Designing a minibinder against a bacterial sigma-70 factor

The surface this binder covers is a largely helical face of a bacterial RNA polymerase sigma-70 factor, with aromatic and aliphatic patches bordered by charged side chains. The binder has 66 residues and three helices. All structures and binding outcomes here come from computation, not measurement.

Target sequence: MQLISNLDDFELMTLLKADNELAFGEIFKRFDSLLYIYAYKKLQNSEEAKDIVQEVFVHLWRNRKDFELKTTLPGYLYKAVLNKILNVIARKQSETKYISSLQHAIDSDALSADFLIREKDITILIEREIAALPPKMREVFELRKNQYLSNREIAQQLGISEQTVETHMKRALKILRTKLGILIYFCHIL

Starting binder sequence: PRRRRGDDDDDEEDERVFELAVEFKRQVPPRYLALFYLLVRIQVFLDLSVSEVRANLERFLRRIRQ

Co-folded model of the target and the binder:
């Protein structure tokens, strides 16, 4: 059916440089949702994650004529998103108290309603299982995942060794993999 | 330049998983894309290794081809 959908990333970038909007649309379709998954993992904020991914694609379109692929297109896009994420996180660290309060607000469900509904359901399930973790494990896990702190930073904050932080993280992930791993199994059956 | 809070190895592993997911997405029929994204989301949350993600995604593709 569609020749565009069969093109490799290099061919799409060549067309993009020639102002081909269909090639841009195909690039967006290939990477948008996966980039969002990673932006959300790091930001824990749906609106910020969507904005960053959109900014990367706007930048790609605007600067298309000057782009040369140095590595792979997925690698470029991932690093572009990561760089923007790190900038947002740096700002949040200077505003940590306010950001934490705002993150209790509900998620936006605007652009990809079906995807966002499924994300909301998974988020609720994941939060339930995190809340069920033993208190010491949960504390370490939440600092690592929600505040994006290193093991060293967590150890300093909690007054424990880095080895103890690592052990708590490994055990927390083992419990969560046990409880949530069934979802992976259901994906394979369905 | 200093990482703000992350471990360099964690970000590199995440990039490798992302690129792997992009590779596998090309083989997923549109009707299974929502399930594919769910599978990727769960594995990313659980911090599964590249090898674990690959094994699970390979198993997923085998199932949907049947």
């Amino acid at each position: 059916m569609q020749l565009i959908s069969n093109l490799d990333d290099f061919e799409l970038m060549t067309l993009l440089k020639a102002d081909n909007e269909l090639a841009f649309g195909e690039i967006f379709k290939r990477f948008d949702s996966l980039l969002y998954i990673y932006a959300y993992k790091k930001l824990q904020n749906s609106e910020e994650a969507k904005d960053i991914v959109q900014e990367v694609f706007v930048h790609l379109w605007r600067n298309r004529k000057d782009f040369e692929l140095k590595t792979t297109l997925p690698g470029y896009l991932y690093k572009a998103v990561l760089n923007k994420i790190l900038n947002v996180i740096a700002r949040k660290q200077s505003e940590t108290k306010y950001i934490s309060s705002l993150q209790h607000a509900i998620d936006s469900d605007a652009l990809s309603a079906d995807f966002l509904i499924r994300e909301k359901d998974i988020t609720i399930l994941i939060e339930r299982e995190i809340a069920a973790l033993p208190p010491k494990m949960r504390e370490v896990f939440e600092l690592r995942k929600n505040q994006y702190l290193s093991n060293r930073e967590i150890a300093q904050q909690l007054g424990i060794s880095e080895q103890t932080v690592e052990t708590h993280m490994k055990r927390a992930l083992k419990i969560l993999r046990t409880k949530l791993g069934i979802l992976i199994y259901f994906c394979h059956i369905l | 330049p200093r990482r703000r809070r992350g471990d360099d190895d964690d970000d590199e592993e995440d990039e490798r998983v992302f690129e792997l997911a992009v590779e596998f997405k090309r083989q997923v029929p549109p009707r299974y894309l929502a399930l594919f994204y769910l599978l990727v989301r769960i594995q990313v949350f659980l911090d599964l290794s590249v090898s674990e993600v690959r094994a699970n995604l390979e198993r997923f593709l085998r199932r949907i081809r049947q």

At the start, binder helix 1 lies against the target's L34, Y38, P74 and Y78, and its acidic residues pair with nearby lysines. Helix 2 runs from the target's I37 across I122 and I126 to L180 and I184, while helix 3 meets the target's H188. Each variant makes one edit to the baseline, meaning the best design so far.

Relative to the baseline, L38Q is predicted to bind about the same. In helix 2, the binder's leucine packs against the target's I122 and C187. Glutamine keeps I122, gives up C187, and lies along the target's R118, hydrogen bonding to its backbone. The polar gain may roughly offset the nonpolar loss. The starting design remains the baseline.

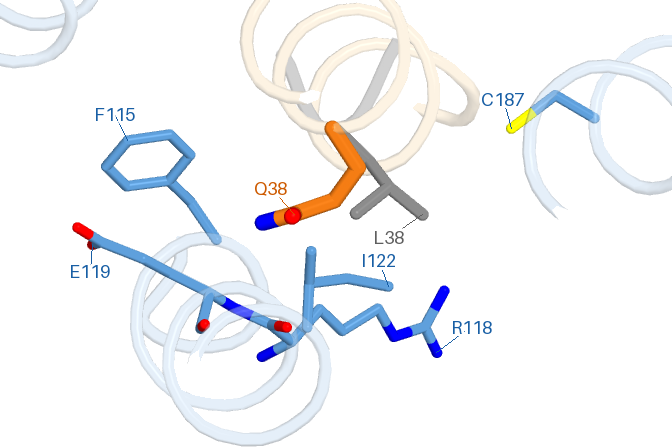
L38Q beside target F115, R118, E119, I122 and C187, with the old side chain gray, the new one orange and target residues blue. These views use one predicted model apiece and draw its polar contacts as dashes; the description keeps to bonds found in a majority of the models.

The V17T variant is expected to show stronger binding than the baseline. Valine in binder helix 1 simply rests against the target's Y38. Threonine has nearly the same shape but carries a hydroxyl, and the position now hydrogen bonds to Y38 through both side chain and backbone. Those bonds plausibly explain the gain, although the binder's D11 loses its hydrogen bond to target Y148. V17T is carried forward.

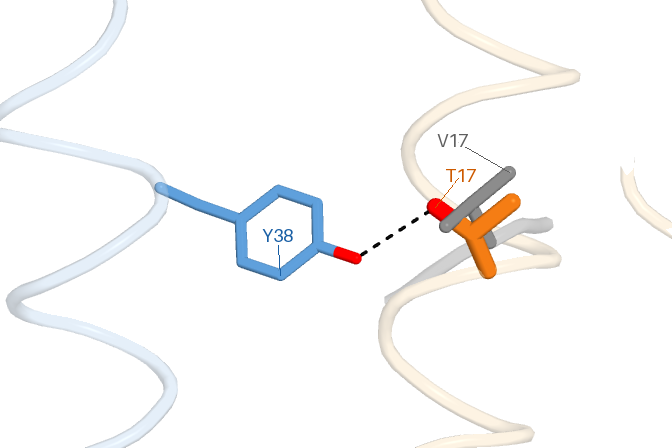
V17T next to the target's Y38.

By prediction, F45R leaves the binder holding the target more tightly. The phenylalanine in helix 2 sits among the target's I126, I130, F141 and L176. The pose shifts with arginine, which packs against target Y40, I122 and I126, forms a salt bridge with E119 and hydrogen bonds to T123. Arginine's long stem can cover nonpolar surface while its charged tip reaches polar partners, which seems to suit this mixed region. F45R joins V17T in the baseline.

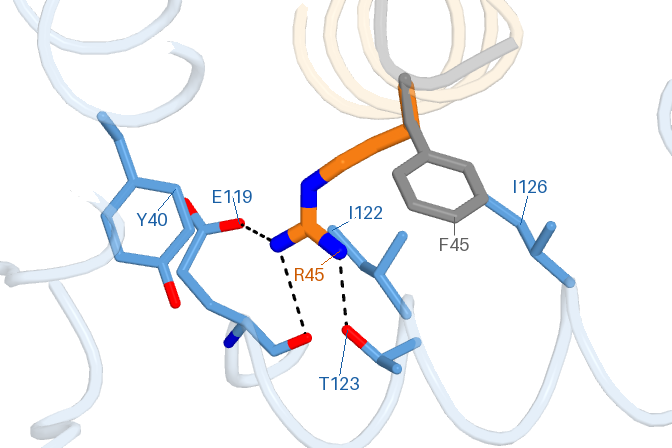
F45R with target Y40, E119, I122, T123 and I126, the old binder laid onto the new pose.

Relative to the baseline, L39Q seems in the model to strongly disfavor complex formation. This helix 2 leucine packs against the target's I184. Glutamine ends up against target F186 and I189 in a shifted pose, and far away the binder's E19 loses a hydrogen bond to target T72. An amide is probably a poor substitute for leucine on such a nonpolar stretch. Leucine stays.

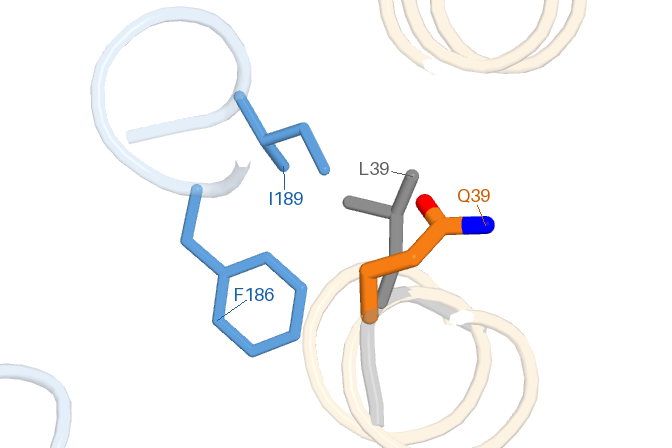
L39Q with target F186 and I189, the old binder laid onto the new pose.

L35E is predicted to bind far worse than the baseline. The binder's L35, also in helix 2, touches the target's L116, I184 and H188, whereas glutamate touches only C187. Salt bridges appear elsewhere, but evidently do not compensate. The likely cost is lost packing, together with a charge placed on a mostly nonpolar surface. The edit is dropped.

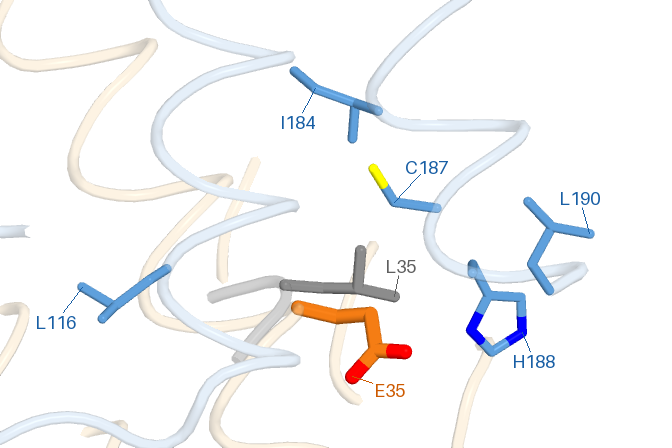
L35E among target L116, I184, C187, H188 and L190.

The F18N variant is expected to show much weaker binding than the baseline. From helix 1, the binder's F18 nestles among the target's L34, L35, Y38, P74 and Y78, and its backbone hydrogen bonds to Y38. With asparagine, no reliable arrangement of the complex emerges, so there are no new contacts to read. A small polar side chain presumably cannot fill this hydrophobic pocket. Phenylalanine stays.

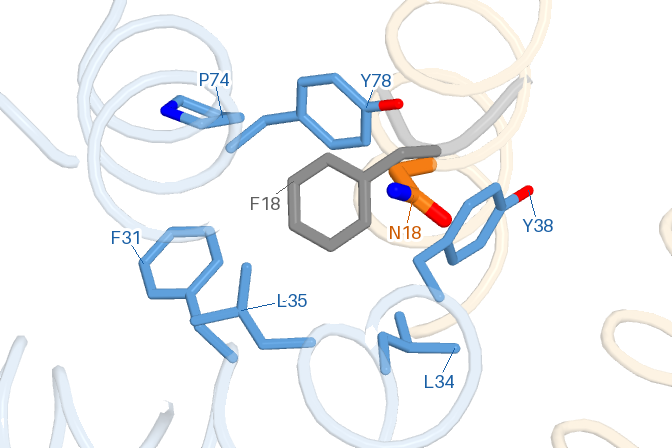
F18N, laid onto the earlier design's pose, with target F31, L34, L35, Y38, P74 and Y78.

In the prediction, L38F leaves the binder gripping the target less tightly. In the current baseline, the binder's L38 contacts target I117, I122 and I184. Phenylalanine keeps only I122 of these and meets E119 as the pose shifts. The rigid ring may fit this space poorly, so a larger hydrophobic group need not mean better packing. The baseline is unchanged.

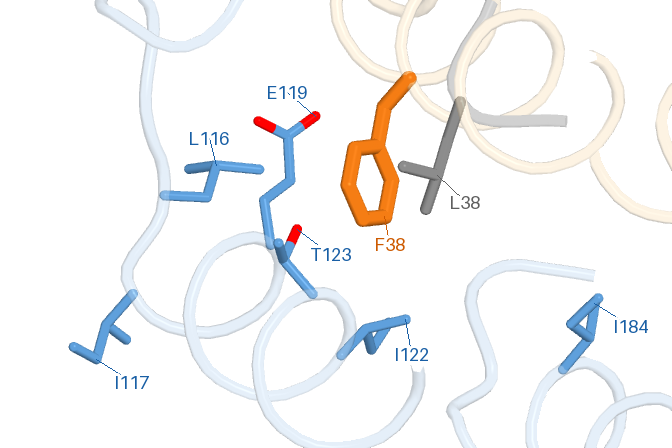
L38F near target L116, I117, E119, I122, T123 and I184.

Relative to the baseline, F18Y is computed to disfavor complex formation sharply. Tyrosine adds just a hydroxyl to the ring that sits between the target's L34, L35, Y38, P74 and Y78, yet the complex can no longer be placed with confidence. The pocket may offer neither room nor a partner for that hydroxyl, suggesting that an aromatic ring alone is not enough. The edit is discarded.

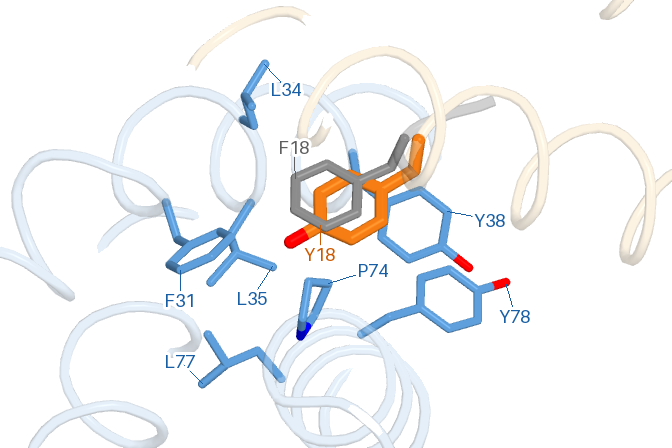
F18Y with target F31, L34, L35, Y38, P74, L77 and Y78.

Compared with the baseline, E52Q is predicted to bind much worse. The glutamate in binder helix 3 only grazes the target's L173, and glutamine only grazes R177. The edit removes a negative charge and the pose shifts, but these faint contacts do not explain so large a drop. Glutamate is retained.

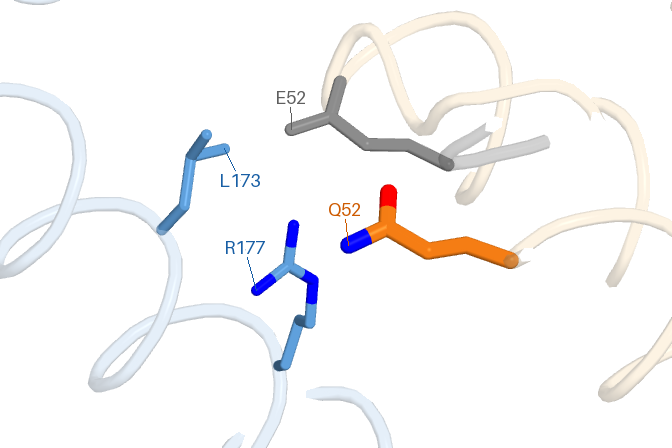
E52Q near target L173 and R177.

The Y32F variant is expected to show binding on par with the baseline. Tyrosine in binder helix 2 rests on the target's H188, while phenylalanine makes no lasting contact. That contact apparently contributes little, and the baseline keeps its tyrosine.

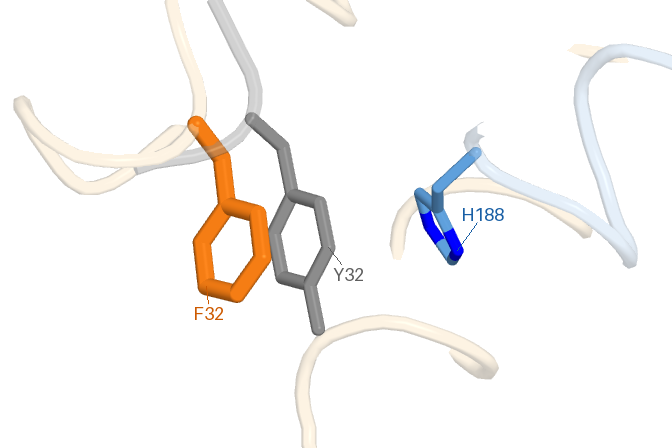
Y32F beside the target's H188.

As modelled, I42L leaves the binder attached less tightly. Isoleucine in helix 2 packs against the target's I126, L180 and I184. Leucine keeps I126 and I184 but trades L180 for I122, and the pose moves. The two side chains are equal in size and similarly nonpolar, so the position of the branch probably matters here. Isoleucine stays.

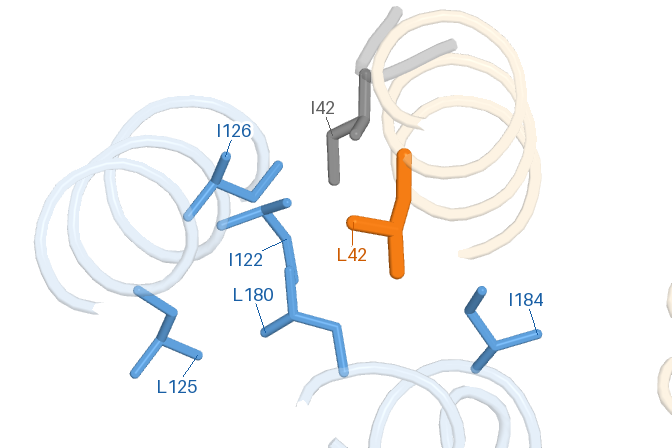
I42L among target I122, L125, I126, L180 and I184.

Relative to the baseline, F18I is predicted to weigh heavily against complex formation. Isoleucine keeps the position hydrophobic, but the phenylalanine's contacts with target L34, L35, Y38, P74 and Y78 give way to a complex with no dependable placement. Taken with asparagine and tyrosine, this suggests that the pocket wants a flat, wholly nonpolar ring of just this size. The baseline keeps F18.

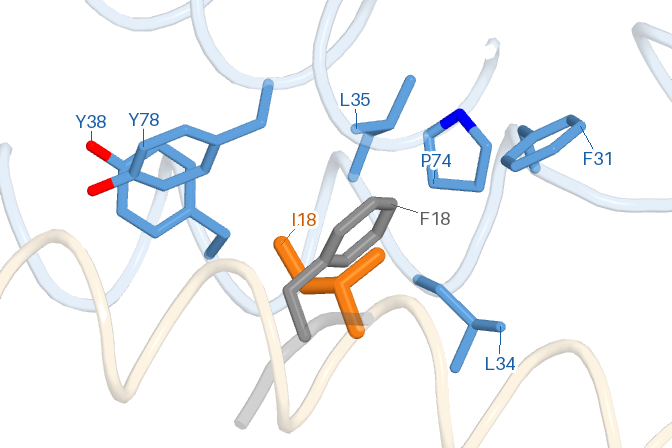
F18I with target F31, L34, L35, Y38, P74 and Y78.

L38Q, now made in a baseline carrying V17T and F45R, is predicted to bind better. The binder's leucine lies against target I117, I122 and I184. In a shifted pose, glutamine hydrogen bonds to the backbone of target K120 and I122 and packs along D121, I122 and T123. The binder's L35 also picks up target I122 and C187, and its L39 picks up L180.

The amide seems well suited to the backbone exposed where a target loop enters a helix, an opportunity that neither leucine nor phenylalanine can use. Because the same edit was neutral in the starting design, its value appears to depend on the rest of the binder. L38Q is carried forward.

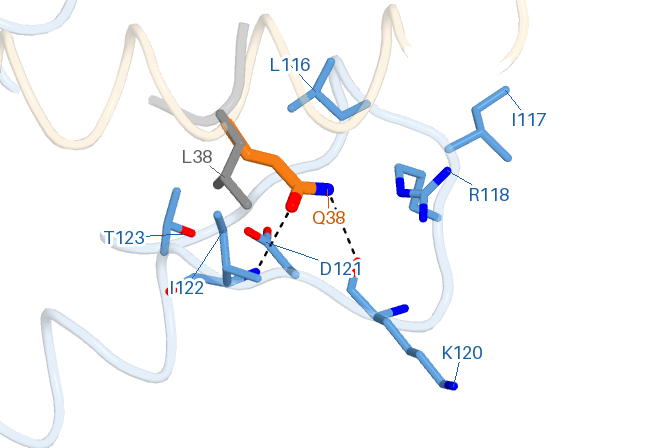
L38Q with target L116, I117, R118, K120, D121, I122 and T123.

The R45I variant is expected to show far weaker binding than the baseline. In this baseline, the binder's R45 forms salt bridges with target E127 and E142, hydrogen bonds to N146 and packs against I130. Isoleucine reaches only I126, the pose shifts, and the binder's Q38 loses its hydrogen bond to the target's I122 backbone. Arginine has now outperformed two hydrophobic residues, probably because it offers both reach and charge. It stays.

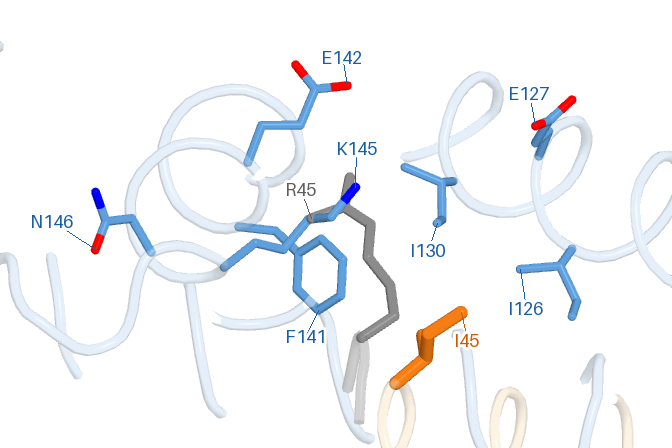
R45I with target I126, E127, I130, F141, E142, K145 and N146.

By prediction, N56Y leaves the binder holding on much less tightly. Asparagine in helix 3 lies against the target's I184, but tyrosine finds no consistent partner. The pose changes, and the binder's Q38 again loses its bond to the target's I122 backbone. The bulky ring may disturb how the helices settle on the target. The edit is not kept.

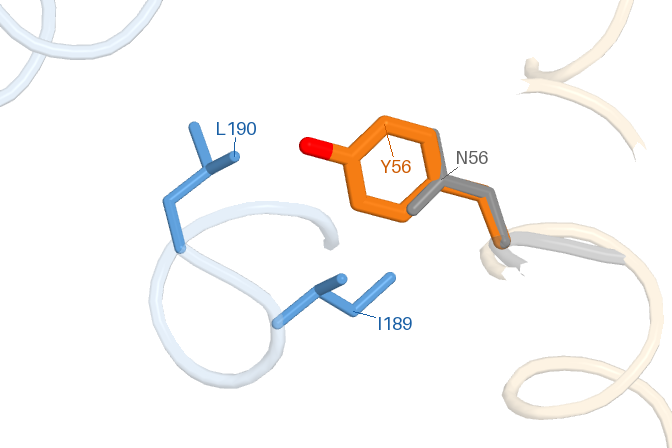
N56Y with target I189 and L190, the old binder laid onto the new pose.

Relative to the baseline, R5K seems in the model to leave complex formation about unchanged. Arginine in the binder's opening loop just brushes the target's R144, and lysine has no persistent contact. A swap that preserves charge at the fringe of the interface plausibly matters little. The baseline stands.

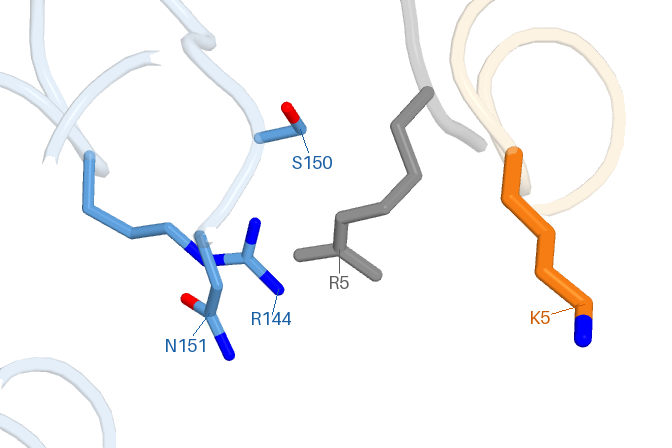
R5K near target R144, S150 and N151.

The best design overall carries V17T, L38Q and F45R. It is predicted to bind far better than the starting design, and its interface is modelled with confidence.

Final binder sequence: PRRRRGDDDDDEEDERTFELAVEFKRQVPPRYLALFYQLVRIQVRLDLSVSEVRANLERFLRRIRQ

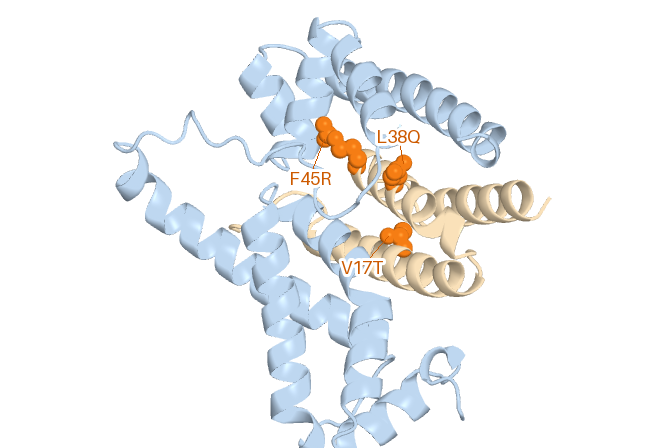
The whole final complex, with the target pale blue, the binder pale orange and the side chains that differ from the start as orange spheres.

On helix 1, the predictions favor phenylalanine at binder position 18, in the pocket around the target's L34, Y38 and Y78, and threonine at 17 to hydrogen bond with Y38. The binder's D11 and D14 pair with the target's lysines, though neither was varied. On helix 2, they favor leucine at 35 and 39 and isoleucine at 42 against the nonpolar surface of target I122, I126, L180, I184 and C187. Polar groups are favored where they find partners: arginine at binder position 45 by the target's E127 and E142 and, with T17 and R45 in place, glutamine at 38 against the backbone of target K120 and I122.

The predictions argue against replacing the binder's F18, putting polar side chains at 35 or 39, changing the branching at 42, returning 45 to a hydrophobic residue, or placing a bulky ring at 38 or 56. They also favor keeping the binder's E52, which forms a salt bridge with target R177 in the final model. Binder positions 5 and 32 appear to tolerate conservative changes.